# Side-chain replacements in a minibinder against a tetratricopeptide repeat protein

The target, a tetratricopeptide repeat protein from Rhodobacterales: MSRLALIVLALLLPLTARAETCPPPPDHTETFDGLFEEVQAAPDAGAAQQVVNRMWALWADAPDARAQEILDRGMRRRSAYDFLGAMQDFDRLIAYCPDYAEGYNQRGFVSFIRQDYPAALIDLDRVIALSPRHTGALTGRALTLMALGRTAEARADLLVALALNPWLPERRFLDQLTPGPEETDL

The starting binder, 64 residues long: MRTLPQLIALAAEKRRELAAGGISRASLDDPDDPDSPEERRIPKAAYYGAEQRFILLVALEEPE

Predicted structure:
Amino acid sequence: MSRLALIVLALLLPLTARAETCPPPPDHTETFDGLFEEVQAAPDAGAAQQVVNRMWALWADAPDARAQEILDRGMRRRSAYDFLGAMQDFDRLIAYCPDYAEGYNQRGFVSFIRQDYPAALIDLDRVIALSPRHTGALTGRALTLMALGRTAEARADLLVALALNPWLPERRFLDQLTPGPEETDL
Amino acid sequence: MRTLPQLIALAAEKRRELAAGGISRASLDDPDDPDSPEERRIPKAAYYGAEQRFILLVALEEPE
């Protein structure tokens, strides 16, 4: 047997492929514990915003390099107003990584921009089930519920978000989500 | 509520504000560049997060 035939056979043996599967999302629980303590102790909105920027880096930390590439391209397309292209990428990301919360958050946000509030709500429900402290998704769901006229549910989500980060500018909606005396007198 | 063209116009205005503050897609590394250092991922994620929050905040406001 030639040395060339042994080399070719050895190269073929390592090519027994495994099916590619998305690994579990990164577990940032302890890091988020610290970030939420920091944002709740922030002395001003600017300091709180610096903490929120770090939270986004963790939410956007994809399960592997393939998922990261899809997410990053989808967000770039969204920012370039290619909403249909962004939607295609987030659909692909969700199909590859069905347990990665940020895929659903981004698709839900594109649906919100397109004013498809029922579709946005389905995805935001999934985000919050996977990542209960995702304040971007909590405020996004609150505003989606507001657009649907579901005021009590919107207020509930906003209150959860504000308990996590009291500096959220979405606080401005709290008064308009509070039932008036006239509504209780029906 | 704002229409989709109105939201796009306000998102473009927010993009200019982020660029003036030193955060833009041009001031961040190209997200598709394999040589982008890991430390720059925070500015990229922060840029997209800030844009998302801005659009959410203005979407339900009455147009001027």

The site is mostly helical. It combines nonpolar target residues, including Trp56, Phe109, Phe112 and Leu143, with charged ones such as Asp72, Arg78 and Arg172. The binder's third helix covers most of this surface, while its first helix meets target Tyr81 and Phe83.

All structures and outcomes here are computed, so every verdict reflects a prediction, not a measured affinity. Each step makes replacements in the reference, the best binder design so far.

## Ala12Val and Ala45Leu

Ala12, in the first helix, hydrogen-bonds through its backbone to target Tyr81. Ala45, in the third, rests against target Trp56 and Ala57. What happens when both grow?

The pair is predicted to weaken binding, and no reliable pose emerges. Crowding at either position is plausible.

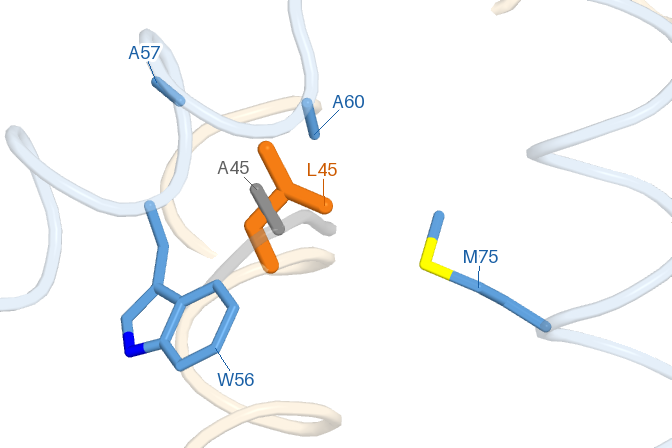
Ala45Leu, with the old side chain gray, the new one orange, and target Trp56, Ala57, Ala60 and Met75 blue. In every panel, a dashed line is a polar contact in that particular model; some don't hold up in repeat predictions, and the text doesn't count them.

## Tyr48Gln and Arg53Tyr

In the third helix, Tyr48 lies against target Met75 and Ser79 and hydrogen-bonds through its backbone to Arg78. Binder Arg53 hydrogen-bonds to target Gln49 and touches Pro169. How do glutamine and tyrosine compare?

They bring a large predicted loss, leaving the binder's placement uncertain. Lost packing at position 48 may contribute, but the effects cannot be separated.

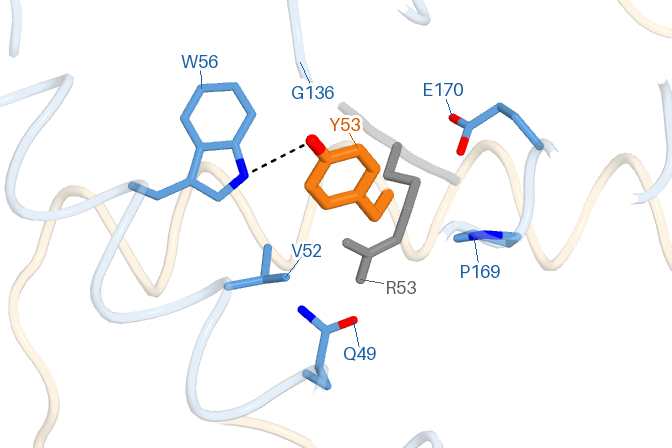
Arg53Tyr near target Gln49, Trp56, Pro169 and Glu170.

## Met1Trp, Tyr48Asn and Arg53Leu

The binder's terminal Met1 touches target Ala147, Tyr48 meets target Met75, Arg78 and Ser79, and Arg53 reaches target Gln49 and Pro169. What follows from replacing all three?

The combination is predicted to be harmful. Without a dependable pose, no single replacement can be blamed.

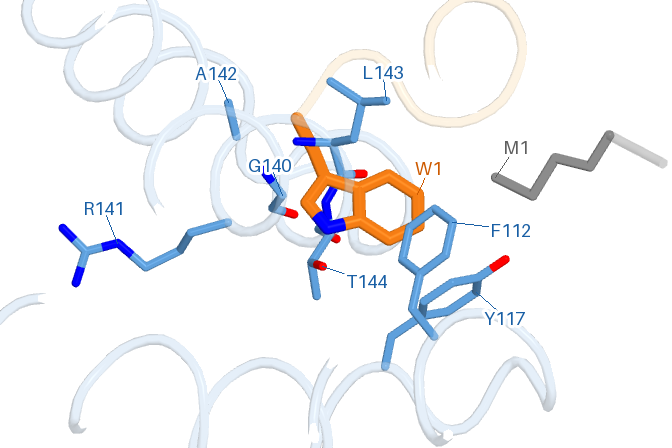
Met1Trp, laid onto the reference's pose, near target Phe112, Tyr117 and Leu143.

## Arg2His, Ile55Arg and Leu57Lys

Arg2, in the opening loop, makes a backbone hydrogen bond to target Gln115. In the third helix, Ile55 contacts target Phe109, and Leu57 contacts target Pro169 and Glu170. How does this trio fare?

It is predicted to bind much more weakly, and its contacts are unresolved. A likely cost is placing charges where nonpolar side chains packed.

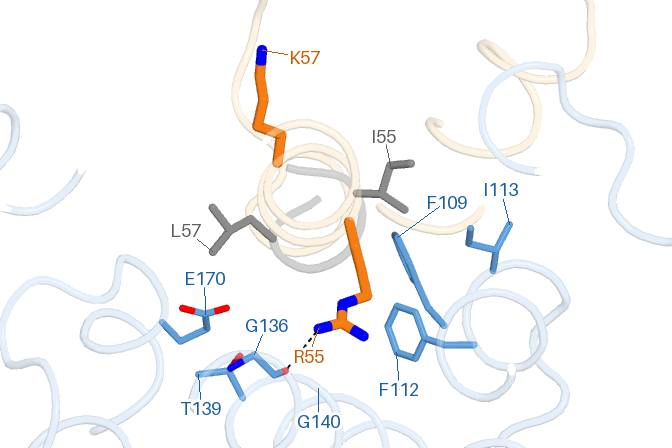
Ile55Arg and Leu57Lys with target Phe109, Phe112, Ile113 and Glu170.

## Ile42Trp and Gln52Met

Along the third helix, Ile42 touches target Ala57, while Gln52 sits against target Trp56 and Phe109 and hydrogen-bonds to Gln106. What do tryptophan and methionine do here?

The result is a predicted loss, with no trustworthy pose. Methionine lacks glutamine's hydrogen-bonding amide and tryptophan needs more room, so either could be responsible.

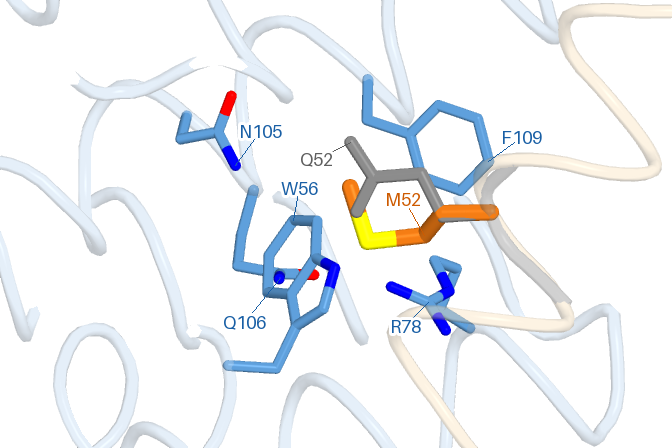
Gln52Met among target Trp56, Arg78, Gln106 and Phe109.

## Arg2Glu and Ile55Val

Arg2 has its backbone bond to target Gln115, and Ile55 leans on target Phe109. What comes of reversing one's charge and shortening the other?

Binding is predicted to weaken greatly, and the arrangement is uncertain. Valine may fill the space less well, though the charge reversal could matter as much.

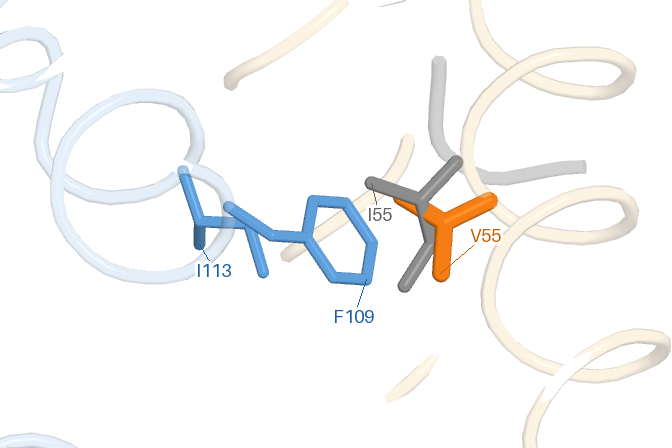
Ile55Val beside target Phe109 and Ile113.

## Tyr48Leu

Tyr48 covers target Met75 and Ser79, its backbone bonded to target Arg78. How does leucine alone perform there?

It is predicted to be harmful. No new contacts can be assigned, but this isolated replacement suggests that hydrophobicity is not enough and that tyrosine's shape or reach matters.

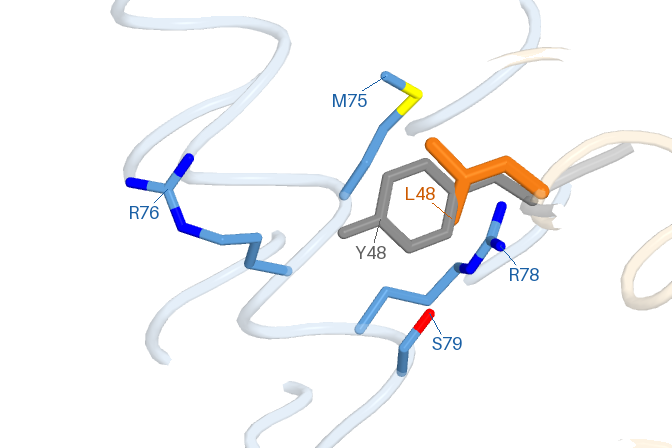
Tyr48Leu with target Met75, Arg76, Arg78 and Ser79.

## Asp32Gly and Tyr48Arg

Asp32, in a binder loop, forms a salt bridge with target Arg76, and Tyr48 contacts target Met75, Arg78 and Ser79. What is the effect of glycine and arginine?

The predicted loss is large, and no clear pose forms. Removing an acid and adding a base may both suit this arginine-bearing patch poorly.

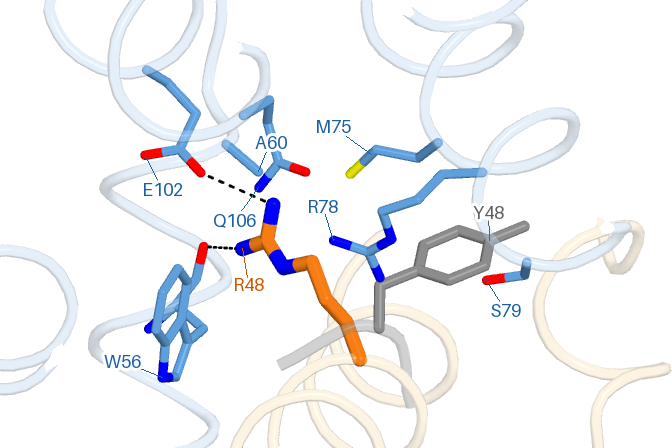
Tyr48Arg near target Trp56, Met75, Arg78 and Ser79.

## Leu7Gln and Glu51Lys

Leu7, in the first helix, only grazes target Ile113. Glu51, in the third, forms a salt bridge with target Arg78 and hydrogen-bonds to Ser79. Which way do these replacements move the prediction?

The variant is predicted to bind more weakly. Its pose is unreliable, but lysine probably turns attraction to target Arg78 into repulsion. Leu7Gln may also contribute.

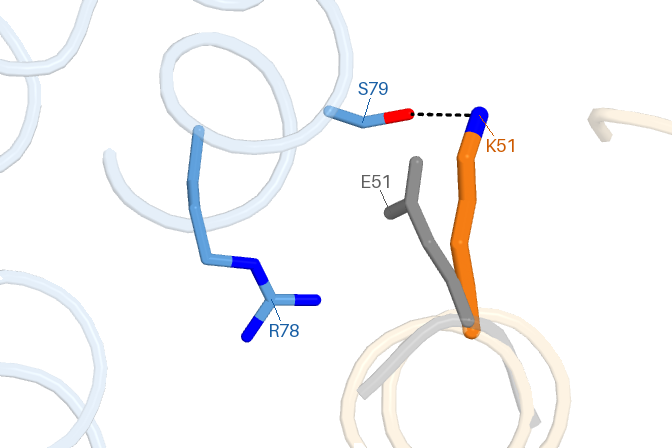
Glu51Lys beside target Arg78 and Ser79.

## Leu56Lys

Leu56, in the third helix, nestles against target Phe109, Phe112 and Gly140. How does lysine's long, flexible chain fare?

It is predicted to be very harmful, and the binder cannot be placed with confidence. The likely reason is that the charged tip would give up water to enter a largely nonpolar pocket.

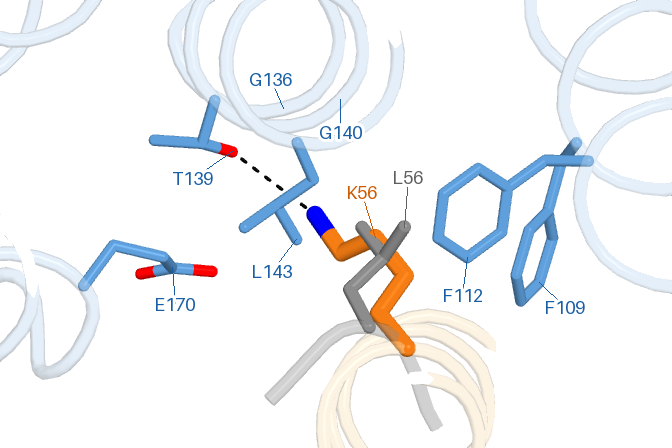
Leu56Lys among target Phe109, Phe112, Gly140 and Leu143.

## Arg53Glu

Arg53 hydrogen-bonds to target Gln49 and rests on target Pro169. What does reversing its charge do?

It is predicted to strengthen binding, and this design becomes the reference. Glu53 hydrogen-bonds to target Gln49 and Trp56 and lies against that tryptophan. Elsewhere, binder Arg25 now touches target Ser79, and binder Tyr48 reaches target Arg76. These added contacts may explain the gain.

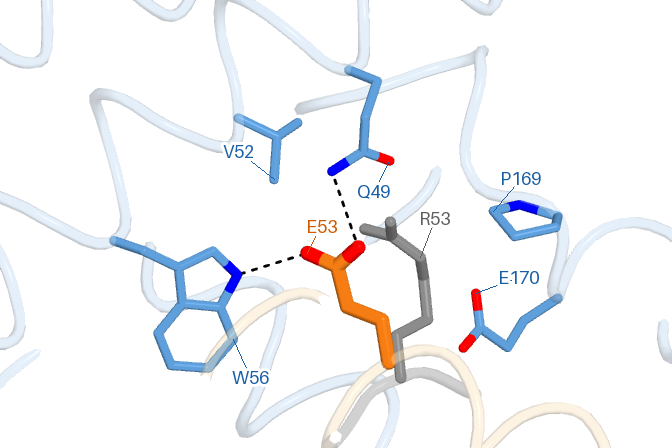
Arg53Glu with target Gln49, Trp56, Pro169 and Glu170.

## Ala12Ser and Arg15Lys

In the first helix, Ala12 bonds through its backbone to target Tyr81, and Arg15 hydrogen-bonds to the backbone of target Ser79. What do these conservative replacements bring?

They give a predicted gain and are both kept. Ser12 and Lys15 retain the earlier bonds and add hydrogen bonds to target Tyr81, with Lys15 also reaching the target's Ser79 side chain. This richer polar network probably helps, although binder Arg25 leaves target Ser79 and ends up near the similarly charged target Arg76.

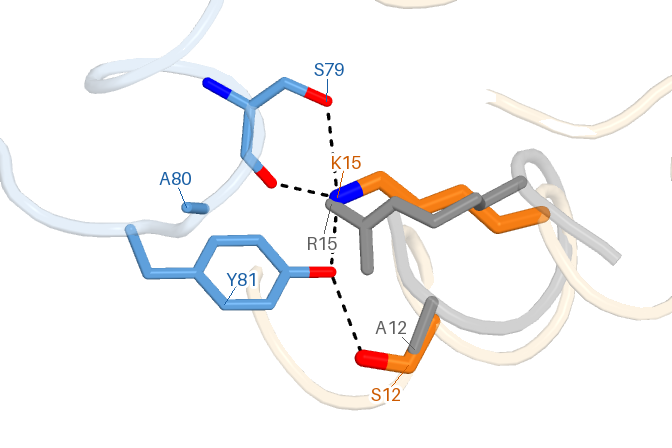
Arg15Lys and Ala12Ser beside target Ser79, Ala80 and Tyr81.

## Ala9Glu, Arg25Glu and Gly49Ala

Ala9, in the first helix, has no lasting target contact. Arg25, in the second, sits near target Arg76, and Gly49, in the third, just brushes target Trp56. How does the combination compare?

It is predicted to bind more tightly and becomes the reference. Glu9 has no stable contact, Glu25 lightly touches target Arg76 and Ser79, and Ala49 settles against target Trp56. Relieved repulsion and added packing are both plausible causes.

Other contacts shift too. Binder Ile42 gains target Asn53, while binder Gln52 loses target Trp56. Binder Glu53 trades its hydrogen bonds for contact with target Pro169, close to the negative target Glu170, so those bonds appear dispensable.

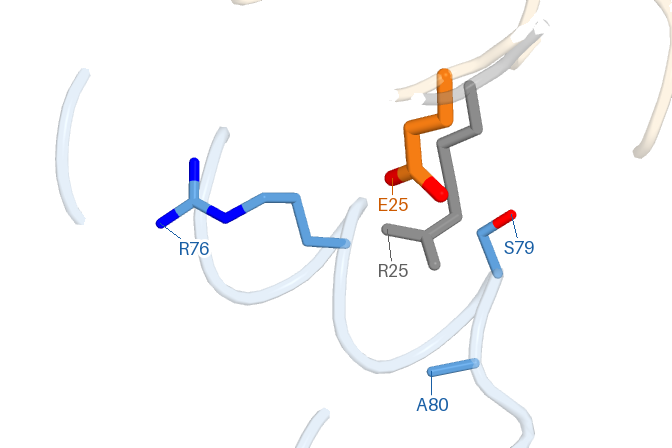
Arg25Glu near target Arg76, Ser79 and Ala80.

## Leu56Asn

Leu56 now contacts target Phe112, Gly140 and Leu143. What about a neutral, polar residue of similar size?

Asparagine is predicted to weaken binding sharply, with no convincing pose. Together with the lysine result, this suggests that the pocket needs nonpolar packing and that avoiding charge is not sufficient.

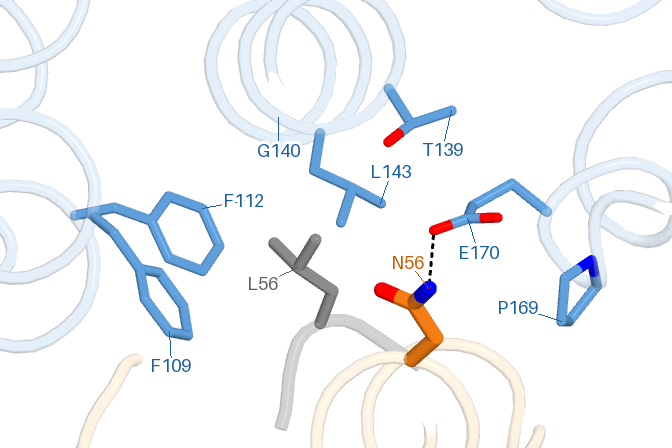
Leu56Asn among target Phe109, Phe112, Gly140 and Leu143.

## Lys14Tyr and Pro43Arg

Neither Lys14, in the first helix, nor Pro43, early in the third, consistently touches the target. What happens when they are replaced?

The pair is predicted to be helpful and is carried forward. Neither new residue holds a target contact, so the contacts do not explain the gain.

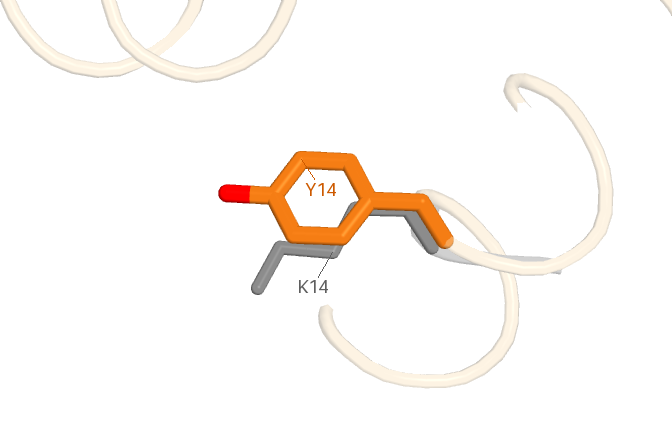
Lys14Tyr, with no target residue close enough to be drawn.

## Met1Gln, Lys15Thr and Glu53Phe

Met1 rests on target Tyr117 and Ala147, and Lys15 hydrogen-bonds to target Ser79 and Tyr81. Binder Glu53 touches target Pro169, near target Glu170. How does this set fare?

It brings a large predicted loss and an uncertain pose. Threonine may be too short to keep lysine's bonds, but the other replacements could share the blame.

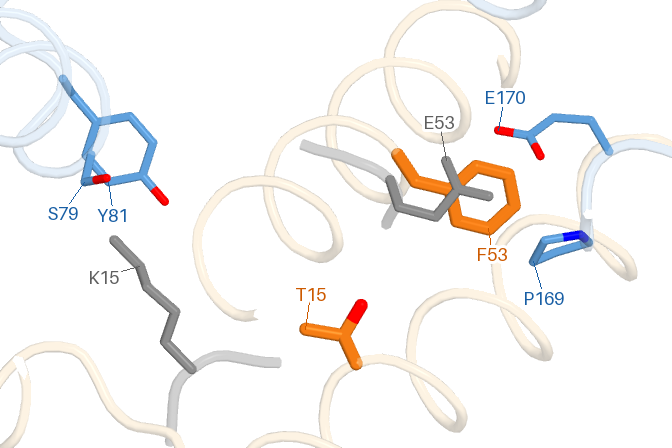
Glu53Phe and Lys15Thr with target Ser79, Tyr81, Pro169 and Glu170.

## The resulting design and what the target favors

The best design carries Ala9Glu, Ala12Ser, Lys14Tyr, Arg15Lys, Arg25Glu, Pro43Arg, Gly49Ala and Arg53Glu, and is predicted to bind much more tightly than the start.

Its sequence: MRTLPQLIELASEYKRELAAGGISEASLDDPDDPDSPEERRIRKAAYYAAEQEFILLVALEEPE

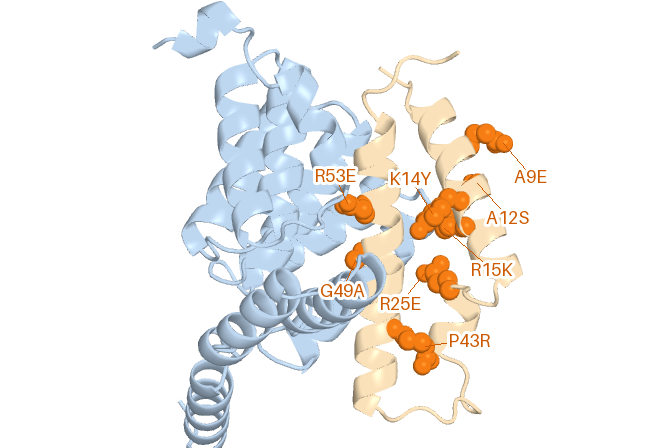
The whole final complex, with the target pale blue, the binder pale orange, and side chains that differ from the start as orange spheres.

The predictions favor an interface carried by the binder's third helix. Single replacements give the clearest evidence: tyrosine at 48 against target Met75 and Ser79, leucine at 56 in the pocket by target Phe112 and Leu143, and glutamate over arginine at 53.

Combined replacements give less certain support for small side chains at binder positions 45 and 49, nonpolar ones at 55 and 57, an acid at 51 facing target Arg78, and an amide at 52 facing target Gln106. Outside that helix, the predictions favor binder Ser12 and Lys15 as hydrogen-bond partners around target Ser79 and Tyr81, and glutamate at 25 near target Arg76.

They disfavor polar or charged residues at binder position 56 and loss of the tyrosine at 48. More tentatively, they disfavor charges at 55 and 57 and added positive charge facing target Arg76 and Arg78.